User: The target is a bacterial radical SAM protein, possibly a single domain of it: MCDLSLKIIDKLNTNNIRCTVLTKGVFPSELGNRNGCSNKNEYGITLVSLNEKFREEFEPNSAKFKDRINSLKYLHKKGFKTWVSMEPYPTPNLIKQDLIEILESVSFVDKIVFGKLNYNIKSSEFKYNKEFYNSLTLTVIKFCKKNGIDCHIKQGTQNQ

The starting design is an 82-residue minibinder: GKKNRQLVIRLTSKDADDDDDDVVNEVDIYVDTDDQAEKVLKMVLDLPEEHDGDDGKLEMTLEVDGKVVKSKTKKVKEDDDN

Computed backbone of the complex, before any changes:
Amino acid sequence: MCDLSLKIIDKLNTNNIRCTVLTKGVFPSELGNRNGCSNKNEYGITLVSLNEKFREEFEPNSAKFKDRINSLKYLHKKGFKTWVSMEPYPTPNLIKQDLIEILESVSFVDKIVFGKLNYNIKSSEFKYNKEFYNSLTLTVIKFCKKNGIDCHIKQGTQNQ
Amino acid sequence: GKKNRQLVIRLTSKDADDDDDDVVNEVDIYVDTDDQAEKVLKMVLDLPEEHDGDDGKLEMTLEVDGKVVKSKTKKVKEDDDN
Repeated sequence: MCDLSLKIIDKLNTNNIRCTVLTKGVFPSELGNRNGCSNKNEYGITLVSLNEKFREEFEPNSAKFKDRINSLKYLHKKGFKTWVSMEPYPTPNLIKQDLIEILESVSFVDKIVFGKLNYNIKSSEFKYNKEFYNSLTLTVIKFCKKNGIDCHIKQGTQNQ
Repeated sequence: GKKNRQLVIRLTSKDADDDDDDVVNEVDIYVDTDDQAEKVLKMVLDLPEEHDGDDGKLEMTLEVDGKVVKSKTKKVKEDDDN
């Protein structure tokens, strides 16, 4: 996580403003030190895959997926509310992967946001796009209910 | 009624292939009044004009009840580490 983002968080917290944070980087362990308003911060990672070749192609300036998860788990152990953004979730013509495996890697979090990939030519060309995301949406809802995770499905992900 | 005022602060890397898809960091805050929203906007926009790191874009949006009502963008100049 870059220094500018950390300065923004610190400036907000020193002014008694709590924040919800999302990163494609790693959280430095110093965020685990609970001081006043920072105790109410919520921390999340973007996680749409566990495949590092996908990350290198589509998220070249991001931290490795395992490192994101580990830094989030540390903050969870320190008592912070944690969350995951699973958006934009890629279609199978971009990558074939098991959503359950991804969900299990972050079953410790308090909230999951799930959303489809929009505005991508290859994603739009996937013939079974509607059925794919409808099926995945049900999977996410079921997993979250089973594990006591708050679930938010982004508008437009599920169709009819 | 009570309005839901959400400030979204996004840091986007200039090295990204697509601007909207390469938000590296996002900070979300909720405020109770328009005056609080303006104070936060000023506080963040006055933060580091000369700062280390990669060149990028700082985007701030104010959403009221889910609708964007204000947007500000600032180029942030950061030193390369390489």

How does it sit?

Advisor: All structures here are modelled, and every effect on binding is a computed judgement of the interface, with nothing measured. The binder's second strand runs alongside a target strand, with binder V24, E26 and D28 making backbone hydrogen bonds to target K24, L22 and T20. Binder N25 hydrogen-bonds to target S5 and T23. Binder I9, L11, M43, V44 and L47 cover a neighbouring target helix, along L4, I8, K11 and N15. This design is the first reference.

User: What happens with the substitutions D15N and M43R?

Advisor: Predicted binding is greatly reduced. In the binder's helix, R43 keeps methionine's contacts with target K11 and N15 and adds hydrogen bonds to both, but it puts a positive charge beside a lysine, which may be costly. Binder loop residue 15 loses a faint contact with target N61. Either substitution could be responsible.

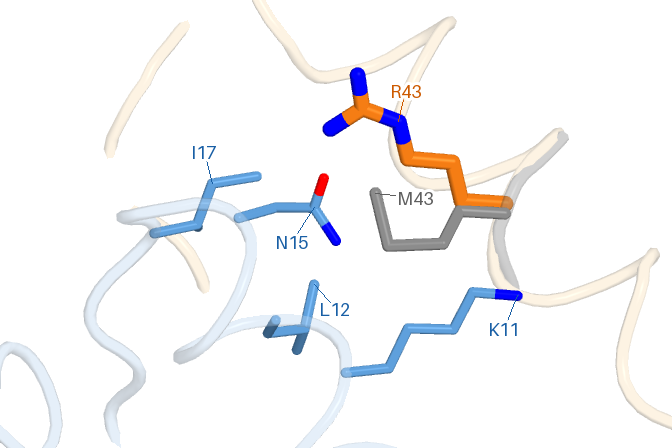
M43R near target K11, L12, N15 and I17, with the old side chain gray, the new one orange and target residues blue. Dashes in these pictures mark polar contacts in a single prediction; a bond that most other predictions lack is treated as absent in the text.

User: And I9M with A16V?

Advisor: Predicted binding is essentially unchanged. On the binder's first strand, I9 rests against target I8, whereas M9 only grazes I8 and L12. Binder loop position 16 has no lasting contact either way. A new salt bridge from binder D32 to target R18 may offset the looser fit. The reference stays.

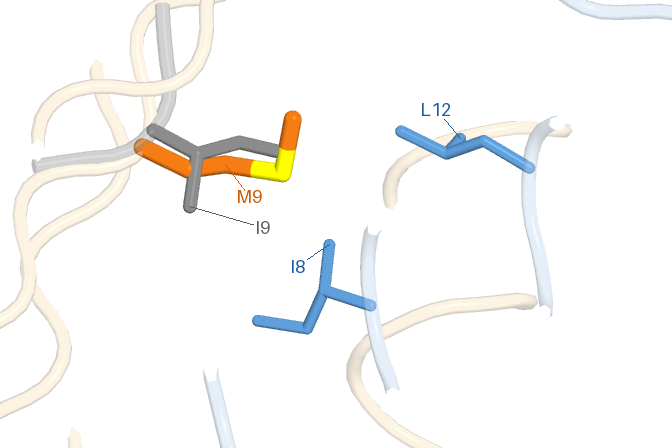
I9M beside target I8 and L12.

User: How does a candidate with L11S and D22N fare?

Advisor: It is a poorer predicted binder. Binder position 11, on the first strand, trades a hydrophobic contact with target L4 for a hydrogen bond to S5, perhaps too little return for uncovering a leucine. On the second strand, position 22 loses its charge and drifts from the fringe of target K24 to that of P60 and N61.

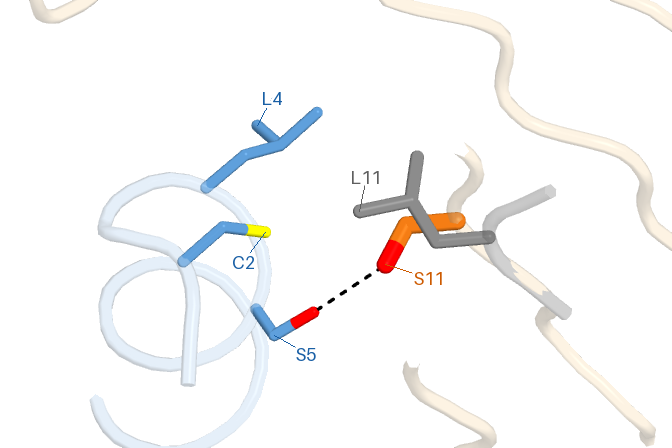
L11S with target C2, L4 and S5.

User: What about N25T and L47Y?

Advisor: They make no real difference to predicted binding. Binder T25 retains the hydrogen bond to target T23 but gives up M1 and S5. In the loop after the binder's helix, Y47 lies against target L4 and K7, where leucine meets I8 and K11. These look like even trades, and neither is kept.

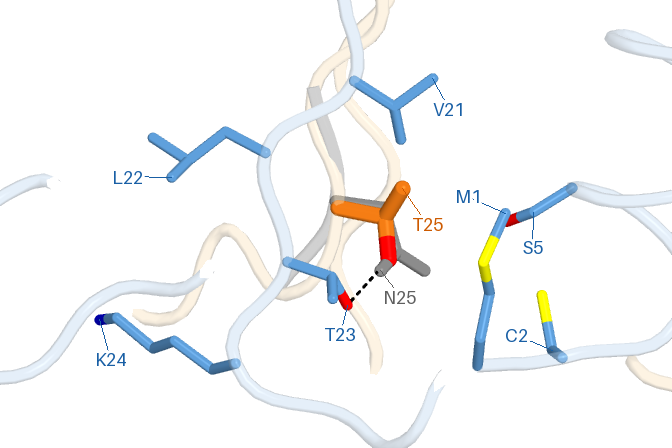
N25T among target M1, C2, S5 and V21 through K24.

User: Suppose the substitutions are I9L and N25W.

Advisor: Predicted binding is reduced. Binder W25 spreads over target S5, V21, T23, F27 and P28, but asparagine's hydrogen bonds are gone. The binder shifts, L9 hardly reaches target I8, and binder V44 leaves it altogether. The large ring may be displacing the binder, though I9L could contribute.

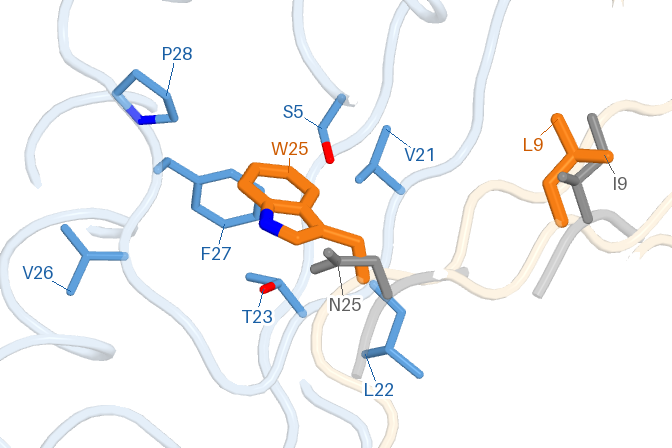
N25W and I9L, with target S5, V21 through T23 and V26 through P28.

User: And I9L paired with L47H?

Advisor: This candidate is a poorer predicted binder, again in an altered pose. Binder L9 does hold target I8 here, but H47 loses that residue and only brushes K11. A polar ring may cover this helix less well than leucine, although I9L, shared with the previous candidate, is also a suspect.

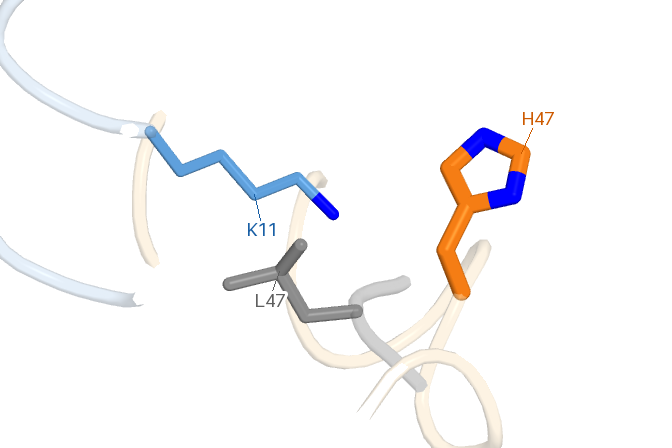
L47H near target K11, with the old binder overlaid on the new pose.

User: What do V24Q and M43W do?

Advisor: Predicted binding is improved. Binder W43 keeps target K11 and N15 and extends to L12, plausibly because its broad ring covers more hydrophobic surface than methionine. Binder Q24 preserves the backbone pairing with target K24. Binder V27 and Q36 also pick up target I9 and I17, respectively. The tryptophan is the likelier cause, but it isn't tested alone. Both substitutions enter the reference.

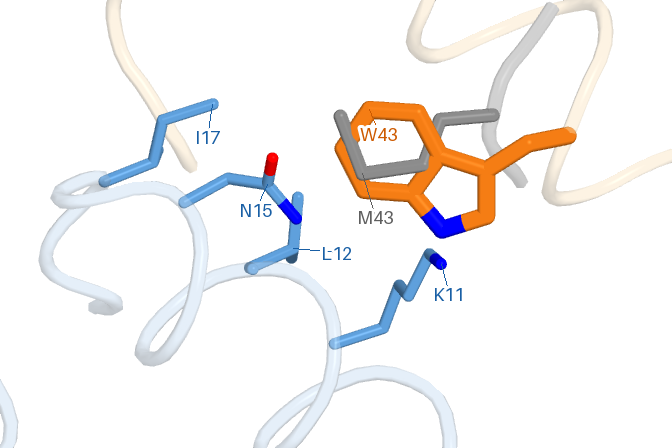
M43W with target K11, L12, N15 and I17.

User: How about I29P and T33S?

Advisor: Predicted binding stays about level. At the end of the binder's second strand, P29 keeps target L12 but loses I17 and C19. Proline cannot donate a backbone hydrogen bond, yet the neighbouring binder Y30 now pairs with target R18, which may compensate. Binder loop position 33 stays clear of the target. The reference stands.

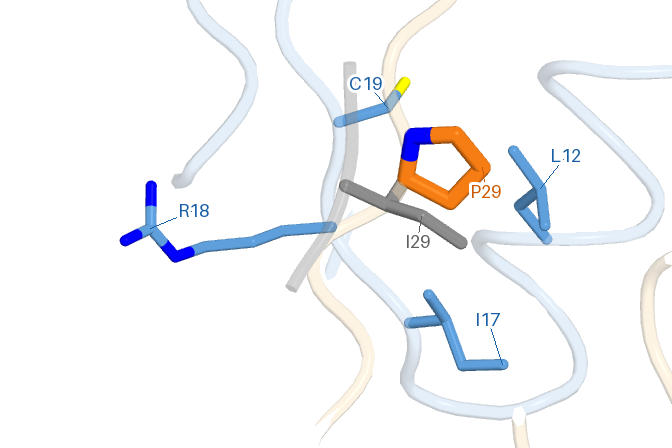
I29P with target L12, I17, R18 and C19.

User: What comes of L47I and D80E?

Advisor: The result is a poorer predicted binder. In this reference, binder L47 touches target L4 and I8, while isoleucine, which branches closer to the backbone, reaches only L4. Binder E80 gains just a glancing contact with target K7. Losing I8 might matter, but the earlier tyrosine candidate loses it too without a net penalty, so that explanation is incomplete.

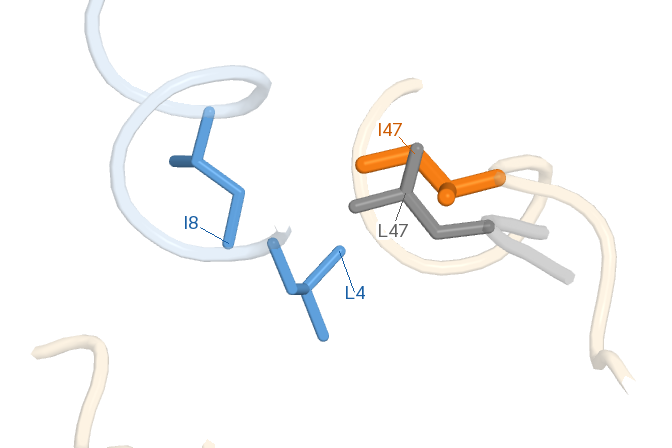
L47I beside target L4 and I8.

User: And a candidate carrying N25D and I29L?

Advisor: It is a better predicted binder. Binder D25 preserves the hydrogen bonds to target S5 and T23 and adds one to the backbone of C2. A carboxylate is a good acceptor, and probably suits this spot near the start of the target helix. Binder L29 holds target L12 and I17 but releases C19, and binder V23 gains a hydrogen bond with target K24. The credit can't be divided, and the pair joins the reference.

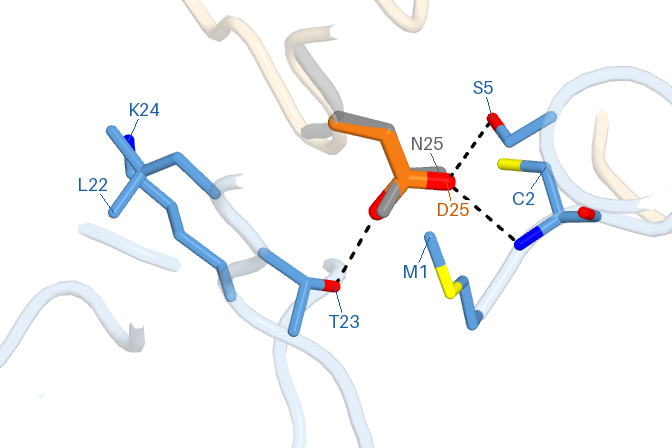
N25D among target M1, C2, S5, L22, T23 and K24.

User: What is the effect of D15I and V27Q?

Advisor: Predicted binding is sharply reduced. Binder Q27 abandons valine's contact with target C19, touching M1 and hydrogen-bonding to S5 instead. The strands slip out of register, so binder D28 pairs with target L22 in place of T20. A polar side chain may be unable to anchor this hydrophobic spot. Binder I15 loses only a marginal contact with target P60, but both candidates that replace D15 fall steeply, so it may matter in a way the contacts don't show.

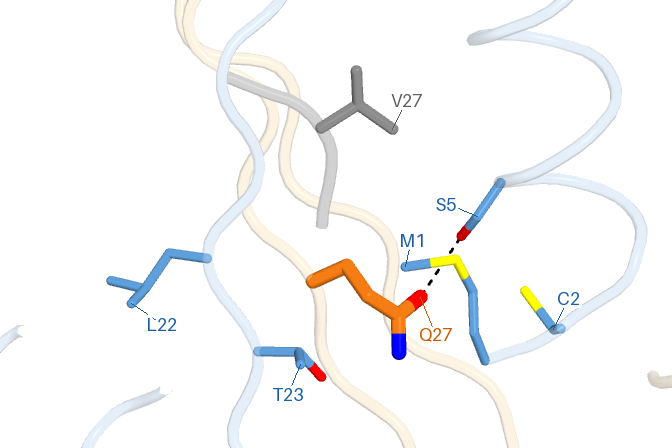
V27Q with target M1, C2, S5, L22 and T23, the old binder superimposed on the new pose.

User: What about V27L with D52M?

Advisor: Predicted binding is about the same. Binder L27 exchanges target C19 for I8, I9 and V21, staying in hydrophobic surroundings. In a binder loop, M52 reaches target L4, where aspartate has no regular partner. The added contacts bring no clear benefit, so the reference is retained.

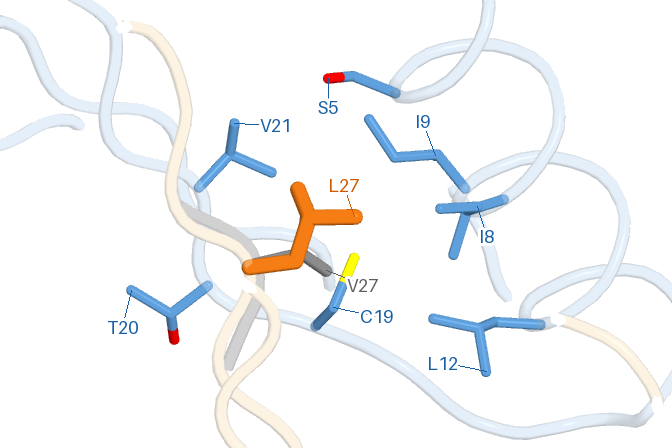
L27 from the V27L substitution, among target S5, I8, I9, L12 and C19 through V21.

User: How do D22L and D80K fare?

Advisor: They give a better predicted binder. Binder D22 has a salt bridge to target K24 and a hydrogen bond to N61, and leucine replaces these by nestling against K24, E59 and P60. It may gain by covering proline and the hydrocarbon parts of the other side chains, and by removing a negative charge near E59. Binder K80 has no persistent contact, though its charge could act indirectly. Elsewhere, binder D52 and D54 form hydrogen bonds with target D3 and N61, respectively. This becomes the reference.

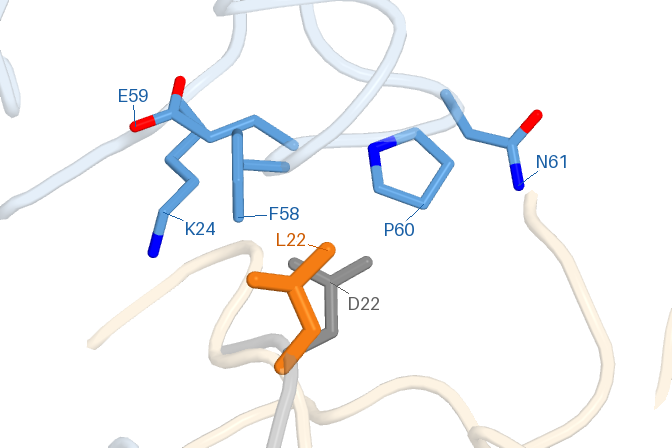
D22L with target K24 and F58 through N61.

User: And L11I with H51E?

Advisor: Predicted binding is reduced. Binder position 11 touches target C2 with either side chain. In the loop, however, E51 loses histidine's contact with target L4, and the adjacent binder D52 lets go of target D3. A second acidic residue so near D3 may push the loop away, though this is not separated from L11I.

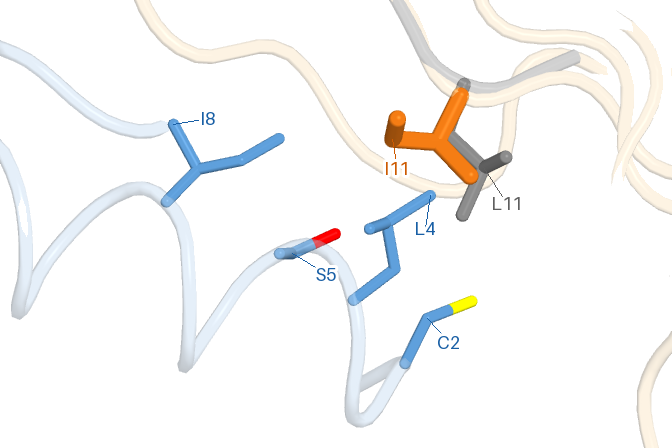
L11I near target C2, L4, S5 and I8.

User: What happens with Q6L and D28S?

Advisor: Predicted binding is effectively unchanged. Binder position 6, on the first strand, stays off the target. Binder S28 pairs with target T20 just as aspartate does, as expected for a bond between backbones. Neither substitution is adopted.

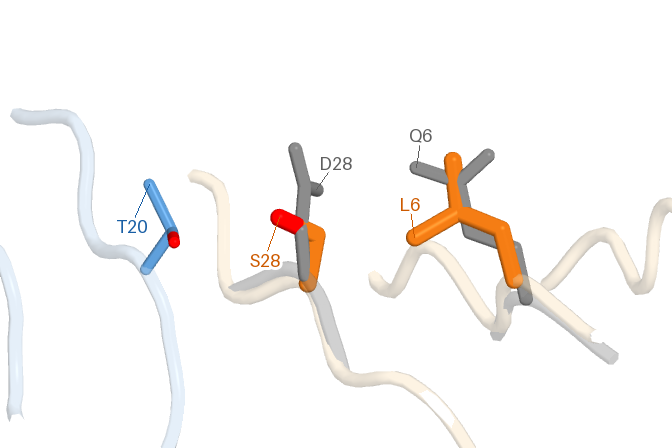
D28S and Q6L, with target T20.

User: Which design comes out best, and what does this target want?

Advisor: The best carries D22L, V24Q, N25D, I29L, M43W and D80K. It is a far better predicted binder than the start, with a confidently modelled interface: GKKNRQLVIRLTSKDADDDDDLVQDEVDLYVDTDDQAEKVLKWVLDLPEEHDGDDGKLEMTLEVDGKVVKSKTKKVKEDKDN

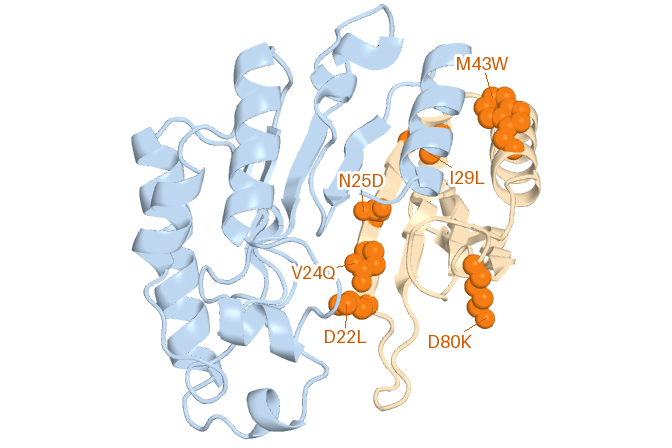
The whole final complex, with the target pale blue, the binder pale orange and side chains that differ from the start as orange spheres.

Because the substitutions come in pairs, preferences at single positions are inferences. The predictions favor a binder strand that pairs through positions 24, 26 and 28 with target K24, L22 and T20, with some freedom of side chain at 24 and 28. Along that strand, they favor leucine at 22 against target K24, E59 and P60, and a compact hydrogen-bond acceptor, preferably aspartate, at 25 by target C2, S5 and T23. Valine or leucine suits 27, and leucine at 29 meets target L12 and I17.

Over the target helix, they favor hydrophobic cover: tryptophan at binder 43 across K11, L12 and N15, leucine at 47 by L4 and I8, and the original I9, L11 and V44, with H51 nearby.

They argue against bulk at binder 25, polar residues at 11 or 27, arginine at 43, histidine or isoleucine at 47, and glutamate at 51 near target D3. Binder I9L and replacements of D15 appear only in poorer predicted binders, so those positions are safest left as they are.